# A nanobody against a DUF4440 domain-containing protein

An arginine on one of the target's loops brings a positive charge to a site otherwise rich in aromatic and aliphatic side chains. The target is a DUF4440 domain-containing protein from Acidobacteriota, and the binder is a nanobody. All structures and outcomes here are model predictions, and none has been checked by experiment.

Target sequence: MFAQATDSSSEAELRAAMAERMKANVEGDTEKIASSLADEYLQTDIYGYVQDKTAWLNEYFKPPAELIKAGKFRWETFDEKDVRIRAHGDSAVVIGTLDAKGTGARPDRARHTWVADPSASFSGTLRFTRVYIKRNGKWLLAALHNAVPLPPTAAAK

Starting nanobody: QVQLQESGGGLVQAGGSLRLSCAASGRTFSIKAVGWFRQAPGKEREFVAAILTLNGTANYADSVKGRFTISRDNAKNTVYLQMNSLKPEDTAVYYCAADLGFGFVIRYDYWGQGTQVTVSS

Modelled complex:
């Protein structure tokens, strides 16, 4: 079966791309993050709203990234867990859980920015579904859907 | 800025019902989620229920599931908490809170003043 051999090779490449993206997130490397996204990138956030590549980079990634570069914010943890990859040809679906904790800054949600705050600490967990496409030998993130997990005791209904 | 004002609290017998309201004013178009929390004397504040603005998806604490319903009226910028089958354990100050959505986690940075709910046996 051709798919098994291709999937193993693609899985290794996808895990490498994920590791590079994770490092770029932690370092606030806007150029590396932008180059990792397809031009047609779309994401659905935890509230159900959709952002394109430009909107996500400018409104969500860059504000905390500027504080990282200024030494005012840092990711204490940025861990992707329970990662499952399904690759087929030049496409792949990746599902996982992100656990992250940051210190030194906080979102200013009313002003769509981040502010330095040395006493601030926040943490969160989300489930993600990502779609990658391989283009010119490189795996690009084309779509992302984020969800928050239900509380552990919310199984009814 | 966003301002939140709760109303609808009061005294009620066990088994009774109340409907709380959370009226939002100011930059209400920025609100992405509204939550209800409660704090009884001597206890930590606890989550009760939350609703997403876009699609009305709701979550509940296990202690209120099946008895409480959160809903919204977008035309009035108001979120409601319908509380049925009330128990003395539901006695608390109830707060509404808003998440204006600019991060990757739900976080409530804006809070109302609270409304007292007292359930007598």
């Amino acid at each position: 079966m051709f798919a098994q051999a291709t999937d193993s090779s693609s899985e290794a490449e996808l895990r490498a791309a994920m590791a590079e993206r994770m490092k770029a997130n932690v370092e606030g490397d806007t150029e590396k993050i932008a180059s990792s996204l397809a031009d047609e990138y779309l994401q659905t956030d935890i509230y159900g709203y959709v952002q394109d590549k430009t909107a996500w980079l400018n409104e969500y990634f860059k504000p905390p990234a500027e504080l990282i570069k200024a030494g005012k914010f840092r990711w204490e943890t940025f861990d992707e867990k329970d990662v499952r990859i399904r690759a087929h040809g030049d496409s792949a679906v990746v599902i996982g859980t992100l656990d992250a904790k940051g210190t030194g800054a906080r979102p200013d949600r009313a002003r769509h920015t981040w502010v330095a705050d040395p006493s601030a600490s926040f943490s969160g967990t989300l489930r993600f579904t990502r779609v990658y496409i391989k283009r010119n030998g490189k795996w690009l993130l084309a779509a992302l859907h984020n969800a928050v997990p239900l509380p552990p005791t919310a199984a009814a209904k | 800025q966003v301002q939140l004002q709760e109303s609808g609290g009061g005294l009620v017998q066990a088994g009774g019902s109340l409907r709380l309201s959370c009226a939002a004013s100011g930059r209400t178009f920025s609100i992405k989620a509204v939550g209800w929390f409660r704090q009884a004397p001597g206890k930590e504040r606890e989550f009760v229920a939350a609703i997403l603005t876009l699609n009305g998806t709701a979550n509940y604490a296990d202690s209120v599931k099946g008895r409480f319903t959160i809903s919204r009226d977008n035309a009035k910028n108001t979120v409601y908490l319908q509380m049925n089958s009330l128990k003395p354990e539901d006695t608390a100050v109830y707060y509404c809170a808003a998440d204006l959505g600019f991060g990757f986690v739900i976080r409530y940075d804006y809070w109302g003043q609270g409304t007292q709910v007292t359930v007598s046996s």

Numbering runs sequentially along each chain and follows no antibody scheme. Each mutant is made from, and compared with, the best design so far, called the baseline. Swaps are always in the binder, and the residues they touch belong to the target.

## CDR2 and the target's arginine loop

The first mutant has valine in place of Leu54, which packs against the target's Gly48 and Tyr49, and arginine in place of Asp109, which forms a salt bridge with the target's Arg109. According to the prediction, it binds far worse than the starting design. No reliable pose emerges. Facing one arginine with another probably creates repulsion, though the shorter valine may also cost packing.

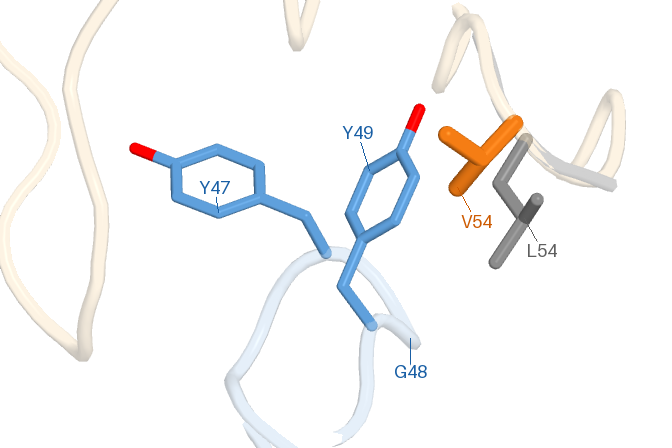
Valine in place of Leu54, laid onto the baseline pose beside Tyr47, Gly48 and Tyr49, with the old side chain gray, the new one orange and the target blue. In every panel, a dashed line is a polar contact in that particular model; the description keeps to bonds found in a majority of the models.

Another mutant puts tyrosine in place of Leu54 and asparagine in place of Arg27, which hydrogen-bonds to the backbone of the target's Ala110. Relative to the baseline, these swaps make a poorer predicted binder. Tyrosine keeps the leucine's partners, while asparagine makes no lasting contact. Either the lost bond or the bulkier ring could be responsible.

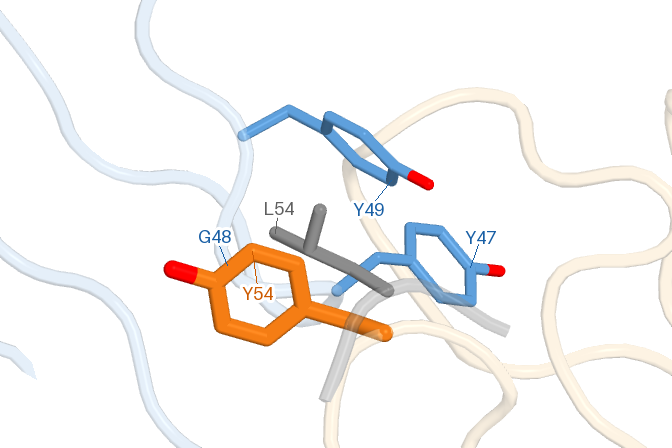
Tyrosine in place of Leu54, near the target's Tyr47, Gly48 and Tyr49.

In CDR3, Val105 packs on the target's Gly124 and bonds through its backbone to Tyr47 and Arg109, while the binder's Arg107 only grazes the surface around Arg109. With threonine in place of Val105 and glutamate in place of Arg107, predicted binding is roughly preserved. Threonine, similar in shape to valine, keeps its contacts. Glutamate adds a salt bridge to Arg109 without evident benefit, and the baseline stays.

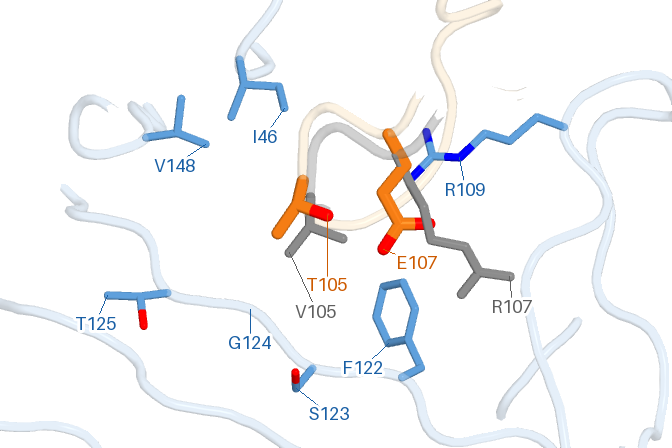
Threonine in place of Val105 and glutamate in place of Arg107, with the target's Arg109, Phe122 and Gly124.

The binder's Asp99 packs against and hydrogen-bonds to the target's Tyr47 and, like Asp109, pairs with Arg109. Grafting methionine in place of Asp99 and glutamine in place of Asp109 onto the baseline greatly loosens its predicted grip. The model cannot place this mutant with confidence, plausibly because neutral side chains leave the arginine without its countercharges.

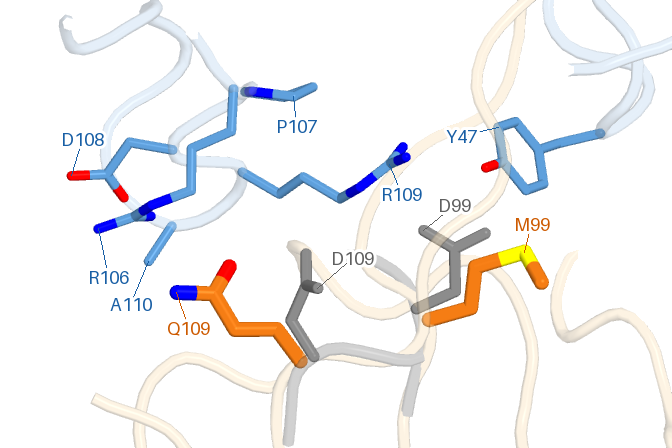
Methionine in place of Asp99 and glutamine in place of Asp109, laid onto the baseline pose near the target's Tyr47 and Arg109.

## The target's strands and the surface around Trp114

The next mutant carries arginine in place of Thr57, which has no lasting contact, and phenylalanine in place of Val105, which rests on the target's Gly124. Here, predicted binding improves. Arg57 hydrogen-bonds to the backbone of Val148 and packs on Leu150. Phe105 gives up the valine's backbone bonds but lies along the strand from Phe122 to Leu126, where a glycine likely leaves room for a ring. The binder's Phe37 and Ala50 also reach Pro152 and Leu150, respectively. Either swap may drive the gain, and both enter the baseline.

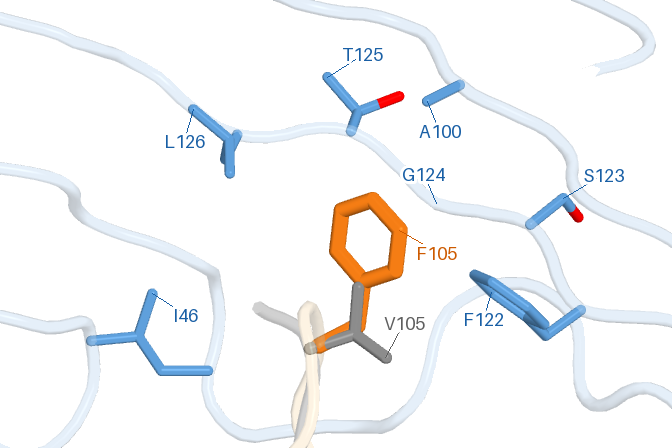
Phenylalanine in place of Val105, beside the target's strand from Phe122 to Leu126.

Back in CDR2, Leu54 covers the target's Gly48 and Tyr49, and Asn59 touches Leu150. According to the prediction, tryptophan in place of Leu54 with leucine in place of Asn59 binds far worse than the baseline. No trustworthy pose is available to explain this, although tryptophan may be too large for the spot.

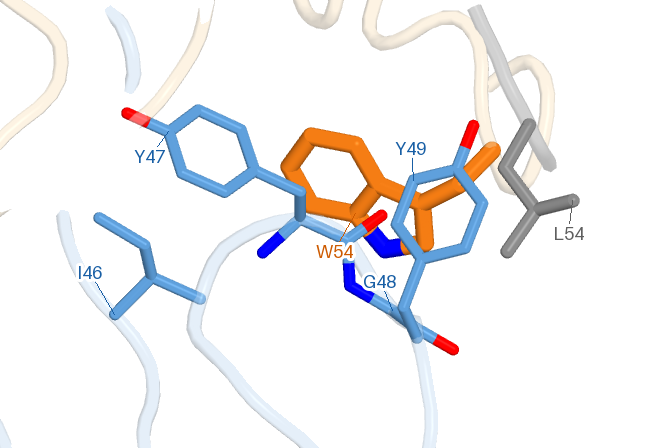
Tryptophan in place of Leu54, laid onto the baseline pose near the target's Tyr47, Gly48 and Tyr49.

The binder's Phe102 packs against the target's Glu59, Tyr60, His112, Thr113 and Trp114, and Arg107 brushes Arg109. Relative to the baseline, glycine in place of Phe102 and aspartate in place of Arg107 make a better predicted binder. Gly102 trades the ring's packing for a backbone hydrogen bond to Trp114, and Asp107 only skims Arg109. The contacts do not readily explain the gain. Removing a positive charge near Arg109 may help, although the earlier glutamate mutant gained nothing. Both swaps are kept.

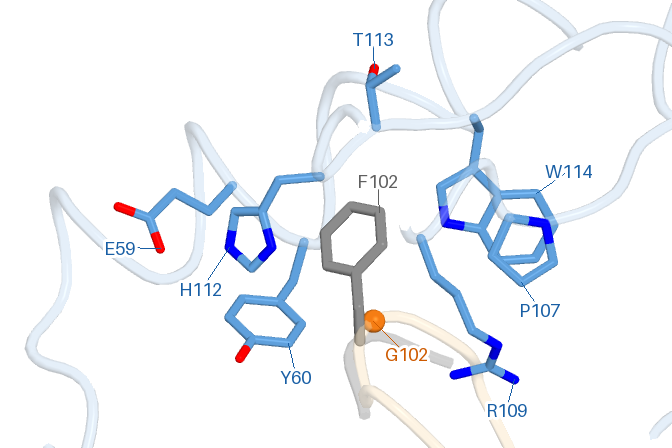
Glycine in place of Phe102, facing the target's Tyr60, His112 and Trp114.

The binder's Ala58 lightly touches the target's Leu150, and Gly103 lightly touches Pro107, Arg109 and Trp114. With valine in place of Ala58 and proline in place of Gly103, predicted binding is sharply diminished. Val58 remains peripheral. Pro103 packs on Pro107 and Trp114, but Gly102 loses its backbone bond and Asp109 its salt bridge, suggesting that the rigid proline distorts CDR3.

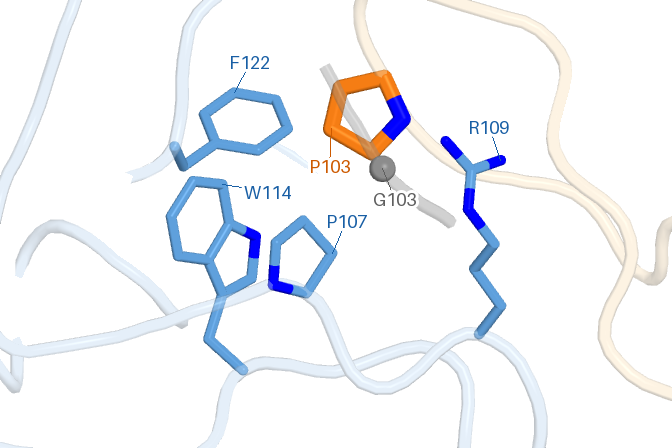
Proline in place of Gly103, near the target's Pro107, Arg109 and Trp114.

The binder's Gly101 bonds through its backbone to the target's Arg109. Grafting leucine in place of Gly101, together with glutamate in place of Leu54 over Gly48 and Tyr49, greatly weakens the predicted grip. The pose becomes uncertain. Leucine may crowd the loop, and glutamate brings a charge to a spot that held a nonpolar group.

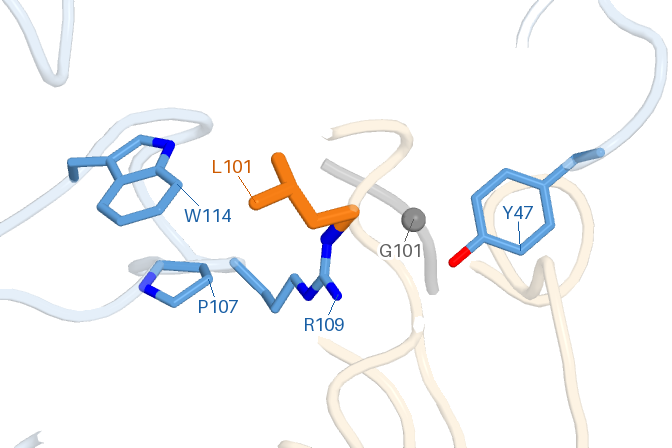
Leucine in place of Gly101, with the target's Tyr47, Arg109 and Trp114.

Now aspartate stands in place of Asn59, which touches the target's Leu150, and tyrosine in place of Gly102, which bonds to Trp114. For this pair, predicted binding improves. Asp59 reaches Pro151 as well as Leu150. Tyr102 recovers the phenylalanine's packing and hydrogen-bonds to the backbones of Glu59 and His112, while Phe105 gains a backbone bond to Arg109. A ring with a polar tip seems to suit this surface, though Asp59 may share the credit. This mutant becomes the baseline.

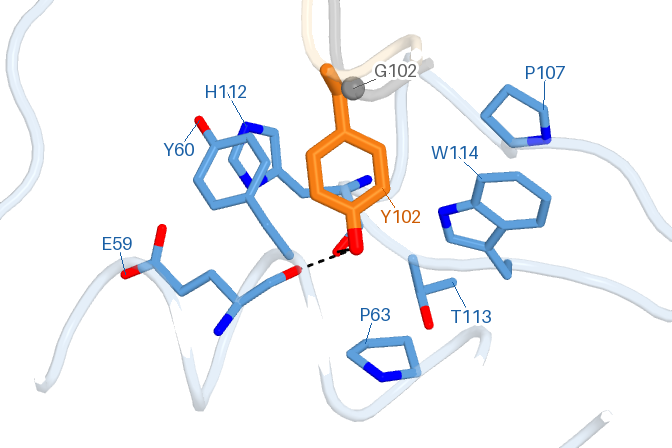
Tyrosine in place of Gly102, among the target's Glu59, Tyr60, His112 and Trp114.

## CDR3 across the site

The binder's Arg27 now has no stable contact, whereas Asp99 still engages the target's Tyr47 and Arg109. According to the prediction, isoleucine in place of Arg27 with leucine in place of Asp99 binds far worse than the baseline. No dependable pose is found. Asp99 is the likelier cause, since leucine can supply neither its hydrogen bond nor its charge.

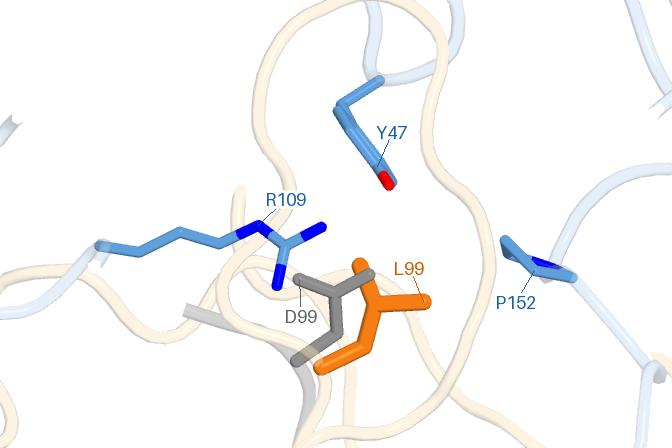
Leucine in place of Asp99, near the target's Tyr47 and Arg109.

The binder's Tyr102 bonds to the target's Glu59 and His112, and Phe105 covers the strand around Gly124. Relative to the baseline, phenylalanine in place of Tyr102 and threonine in place of Phe105 make a poorer predicted binder. Phe102 keeps the packing but lacks the hydroxyl for those bonds. Thr105 bonds through its backbone to Tyr47 and Arg109, yet packs only on Gly124. Both losses may contribute.

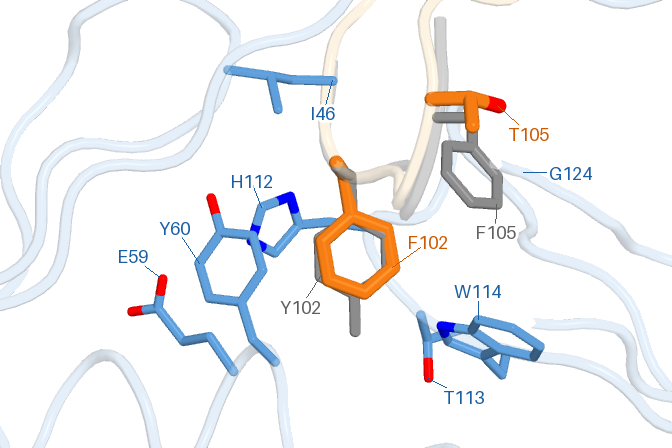
Phenylalanine in place of Tyr102 and threonine in place of Phe105, with the target's Glu59, His112, Trp114 and Gly124.

The binder's Ile106 sits among the target's Ile46, Tyr47, Val148 and Leu150, while Tyr108 bonds to the Leu150 backbone and packs on Pro152. With methionine in place of Ile106 and phenylalanine in place of Tyr108, predicted binding is diminished. Met106 retains only Tyr47, Phe108 has no lasting contact, and the binder's Leu52 and Arg57 leave Leu150. The branched isoleucine and the tyrosine hydroxyl may together hold the target's proline-rich tail in place.

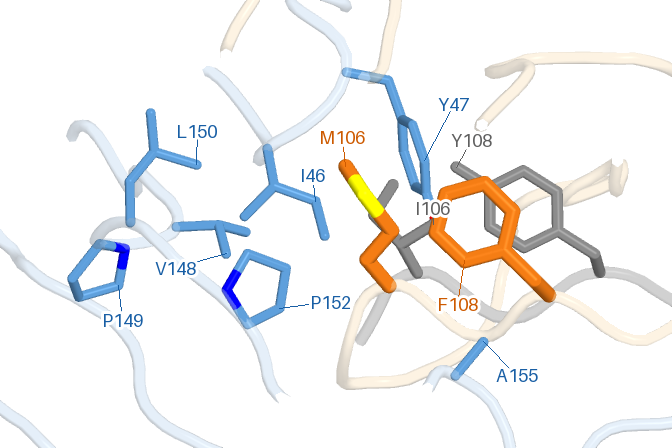
Methionine in place of Ile106 and phenylalanine in place of Tyr108, near the target's Tyr47, Val148, Leu150 and Pro152.

Another mutant has tryptophan in place of Tyr102, which lies against the target's Trp114, and proline in place of Phe105, which lies over Gly124. Grafting these onto the baseline greatly loosens its predicted grip. Trp102 touches more surface, including Pro63 and Pro107, but loses the tyrosine's hydrogen bonds. Pro105 packs only on Phe122, and the binder's Phe104 leaves Trp75. Extra bulk at one position apparently cannot offset these losses.

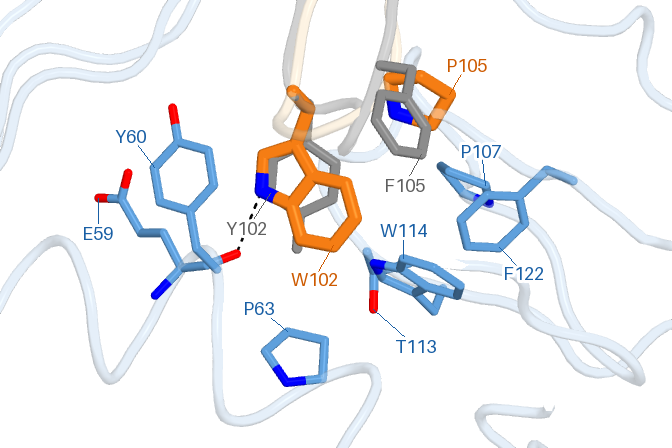
Tryptophan in place of Tyr102 and proline in place of Phe105, with the target's Tyr60, Trp114 and Phe122.

Next come proline in place of Leu54, over the target's Gly48 and Tyr49, and phenylalanine in place of Tyr102, which bonds to Glu59 and His112. Here, predicted binding deteriorates badly. Pro54 exchanges Gly48 for Tyr47, Phe102 again packs without hydrogen bonding, and Phe105 loses its bond to Arg109. Proline may strain CDR2, compounding the missing hydroxyl.

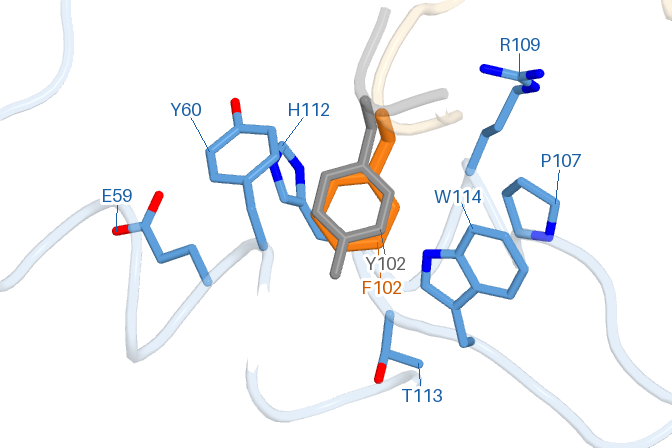
Phenylalanine in place of Tyr102, beside the target's Glu59, His112 and Trp114.

## The target's proline-rich tail and Tyr47

The binder's Asp59 packs on the target's Leu150 and Pro151, and Asp109 pairs with Arg109. According to the prediction, methionine in place of Asp59 with tyrosine in place of Asp109 binds far worse than the baseline. Met59 merely grazes Pro152, and Tyr109 grazes Lys157. The salt bridge disappears, as does packing on the tail by the binder's Phe37, Ala50 and Leu52, so both regions probably suffer.

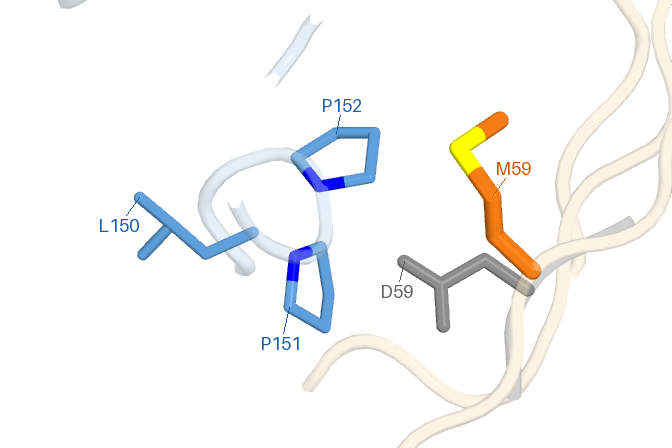
Methionine in place of Asp59, near the target's Leu150, Pro151 and Pro152.

A further mutant has serine in place of Asp59, beside the target's Leu150 and Pro151, and aspartate in place of Ile106, amid Ile46, Tyr47, Val148 and Leu150. Relative to the baseline, it is a far poorer predicted binder. Ser59 keeps only Leu150 and Asp106 only Val148, and the binder's Phe37, Ala50 and Leu52 again lose the tail. A charge in this hydrophobic cluster is the likely problem.

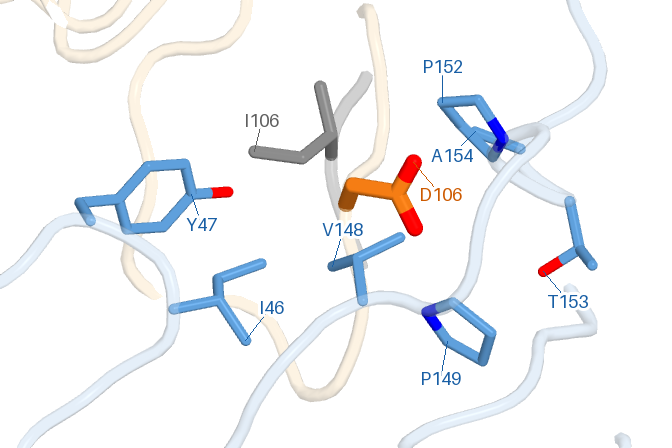
Aspartate in place of Ile106, among the target's Ile46, Tyr47 and Val148.

The binder's Ile51 just brushes the target's Leu150, and Gly101 bonds to Arg109. With arginine in place of Ile51 and serine in place of Gly101, predicted binding is diminished. Arg51 stays peripheral, while Ser101 bonds through its backbone to Tyr47 instead, and Phe105 also loses its bond to Arg109. Even a small side chain at 101 may shift the loop, though Arg51 could also disturb the nanobody's fold.

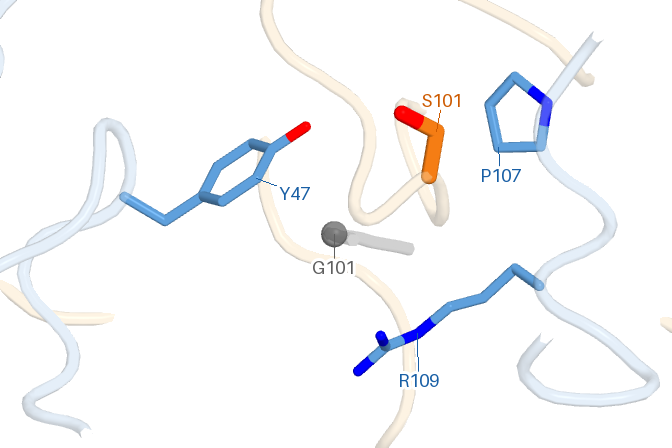
Serine in place of Gly101, near the target's Tyr47, Pro107 and Arg109.

## The whole interface

The best design carries Arg57, Asp59, Tyr102, Phe105 and Asp107. It has a confidently modelled interface and is predicted to bind far better than the starting nanobody.

Final sequence: QVQLQESGGGLVQAGGSLRLSCAASGRTFSIKAVGWFRQAPGKEREFVAAILTLNGRADYADSVKGRFTISRDNAKNTVYLQMNSLKPEDTAVYYCAADLGYGFFIDYDYWGQGTQVTVSS

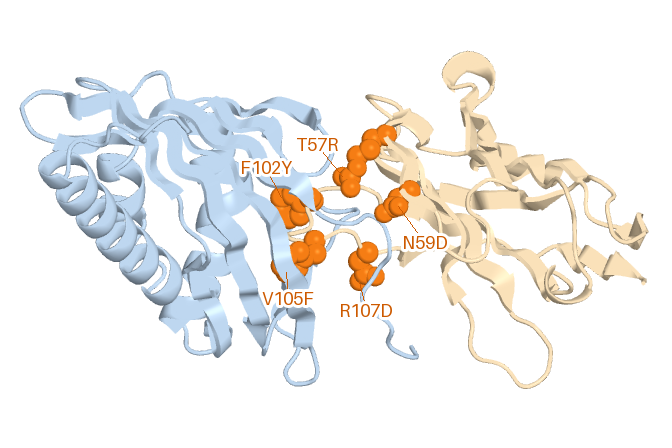
The final complex, with the target pale blue, the binder pale orange and side chains that differ from the start as orange spheres.

Because the swaps come in pairs, preferences at single positions remain inferences. Around the target's Arg109 and Tyr47, the predictions favor aspartates at binder positions 99 and 109, with glycines at 101 and 103 to keep the loop compact. They favor tyrosine at 102, packing on Trp114 and bonding to nearby backbone, and phenylalanine at 105, lying over Gly124. The binder's Phe104, never swapped, packs on Trp75, Leu98 and Leu126.

Along the target's tail, the predictions favor a branched hydrophobic Ile106, hydrogen bonds from Arg57 and Tyr108 to the target's backbone, and Asp59 alongside. Leucine remains the preferred cover for Gly48 and Tyr49 at position 54. They argue against neutralizing or reversing the charges at 99 and 109, placing a charge at 54 or 106, adding a side chain at 101, and introducing proline at 54, 103 or 105.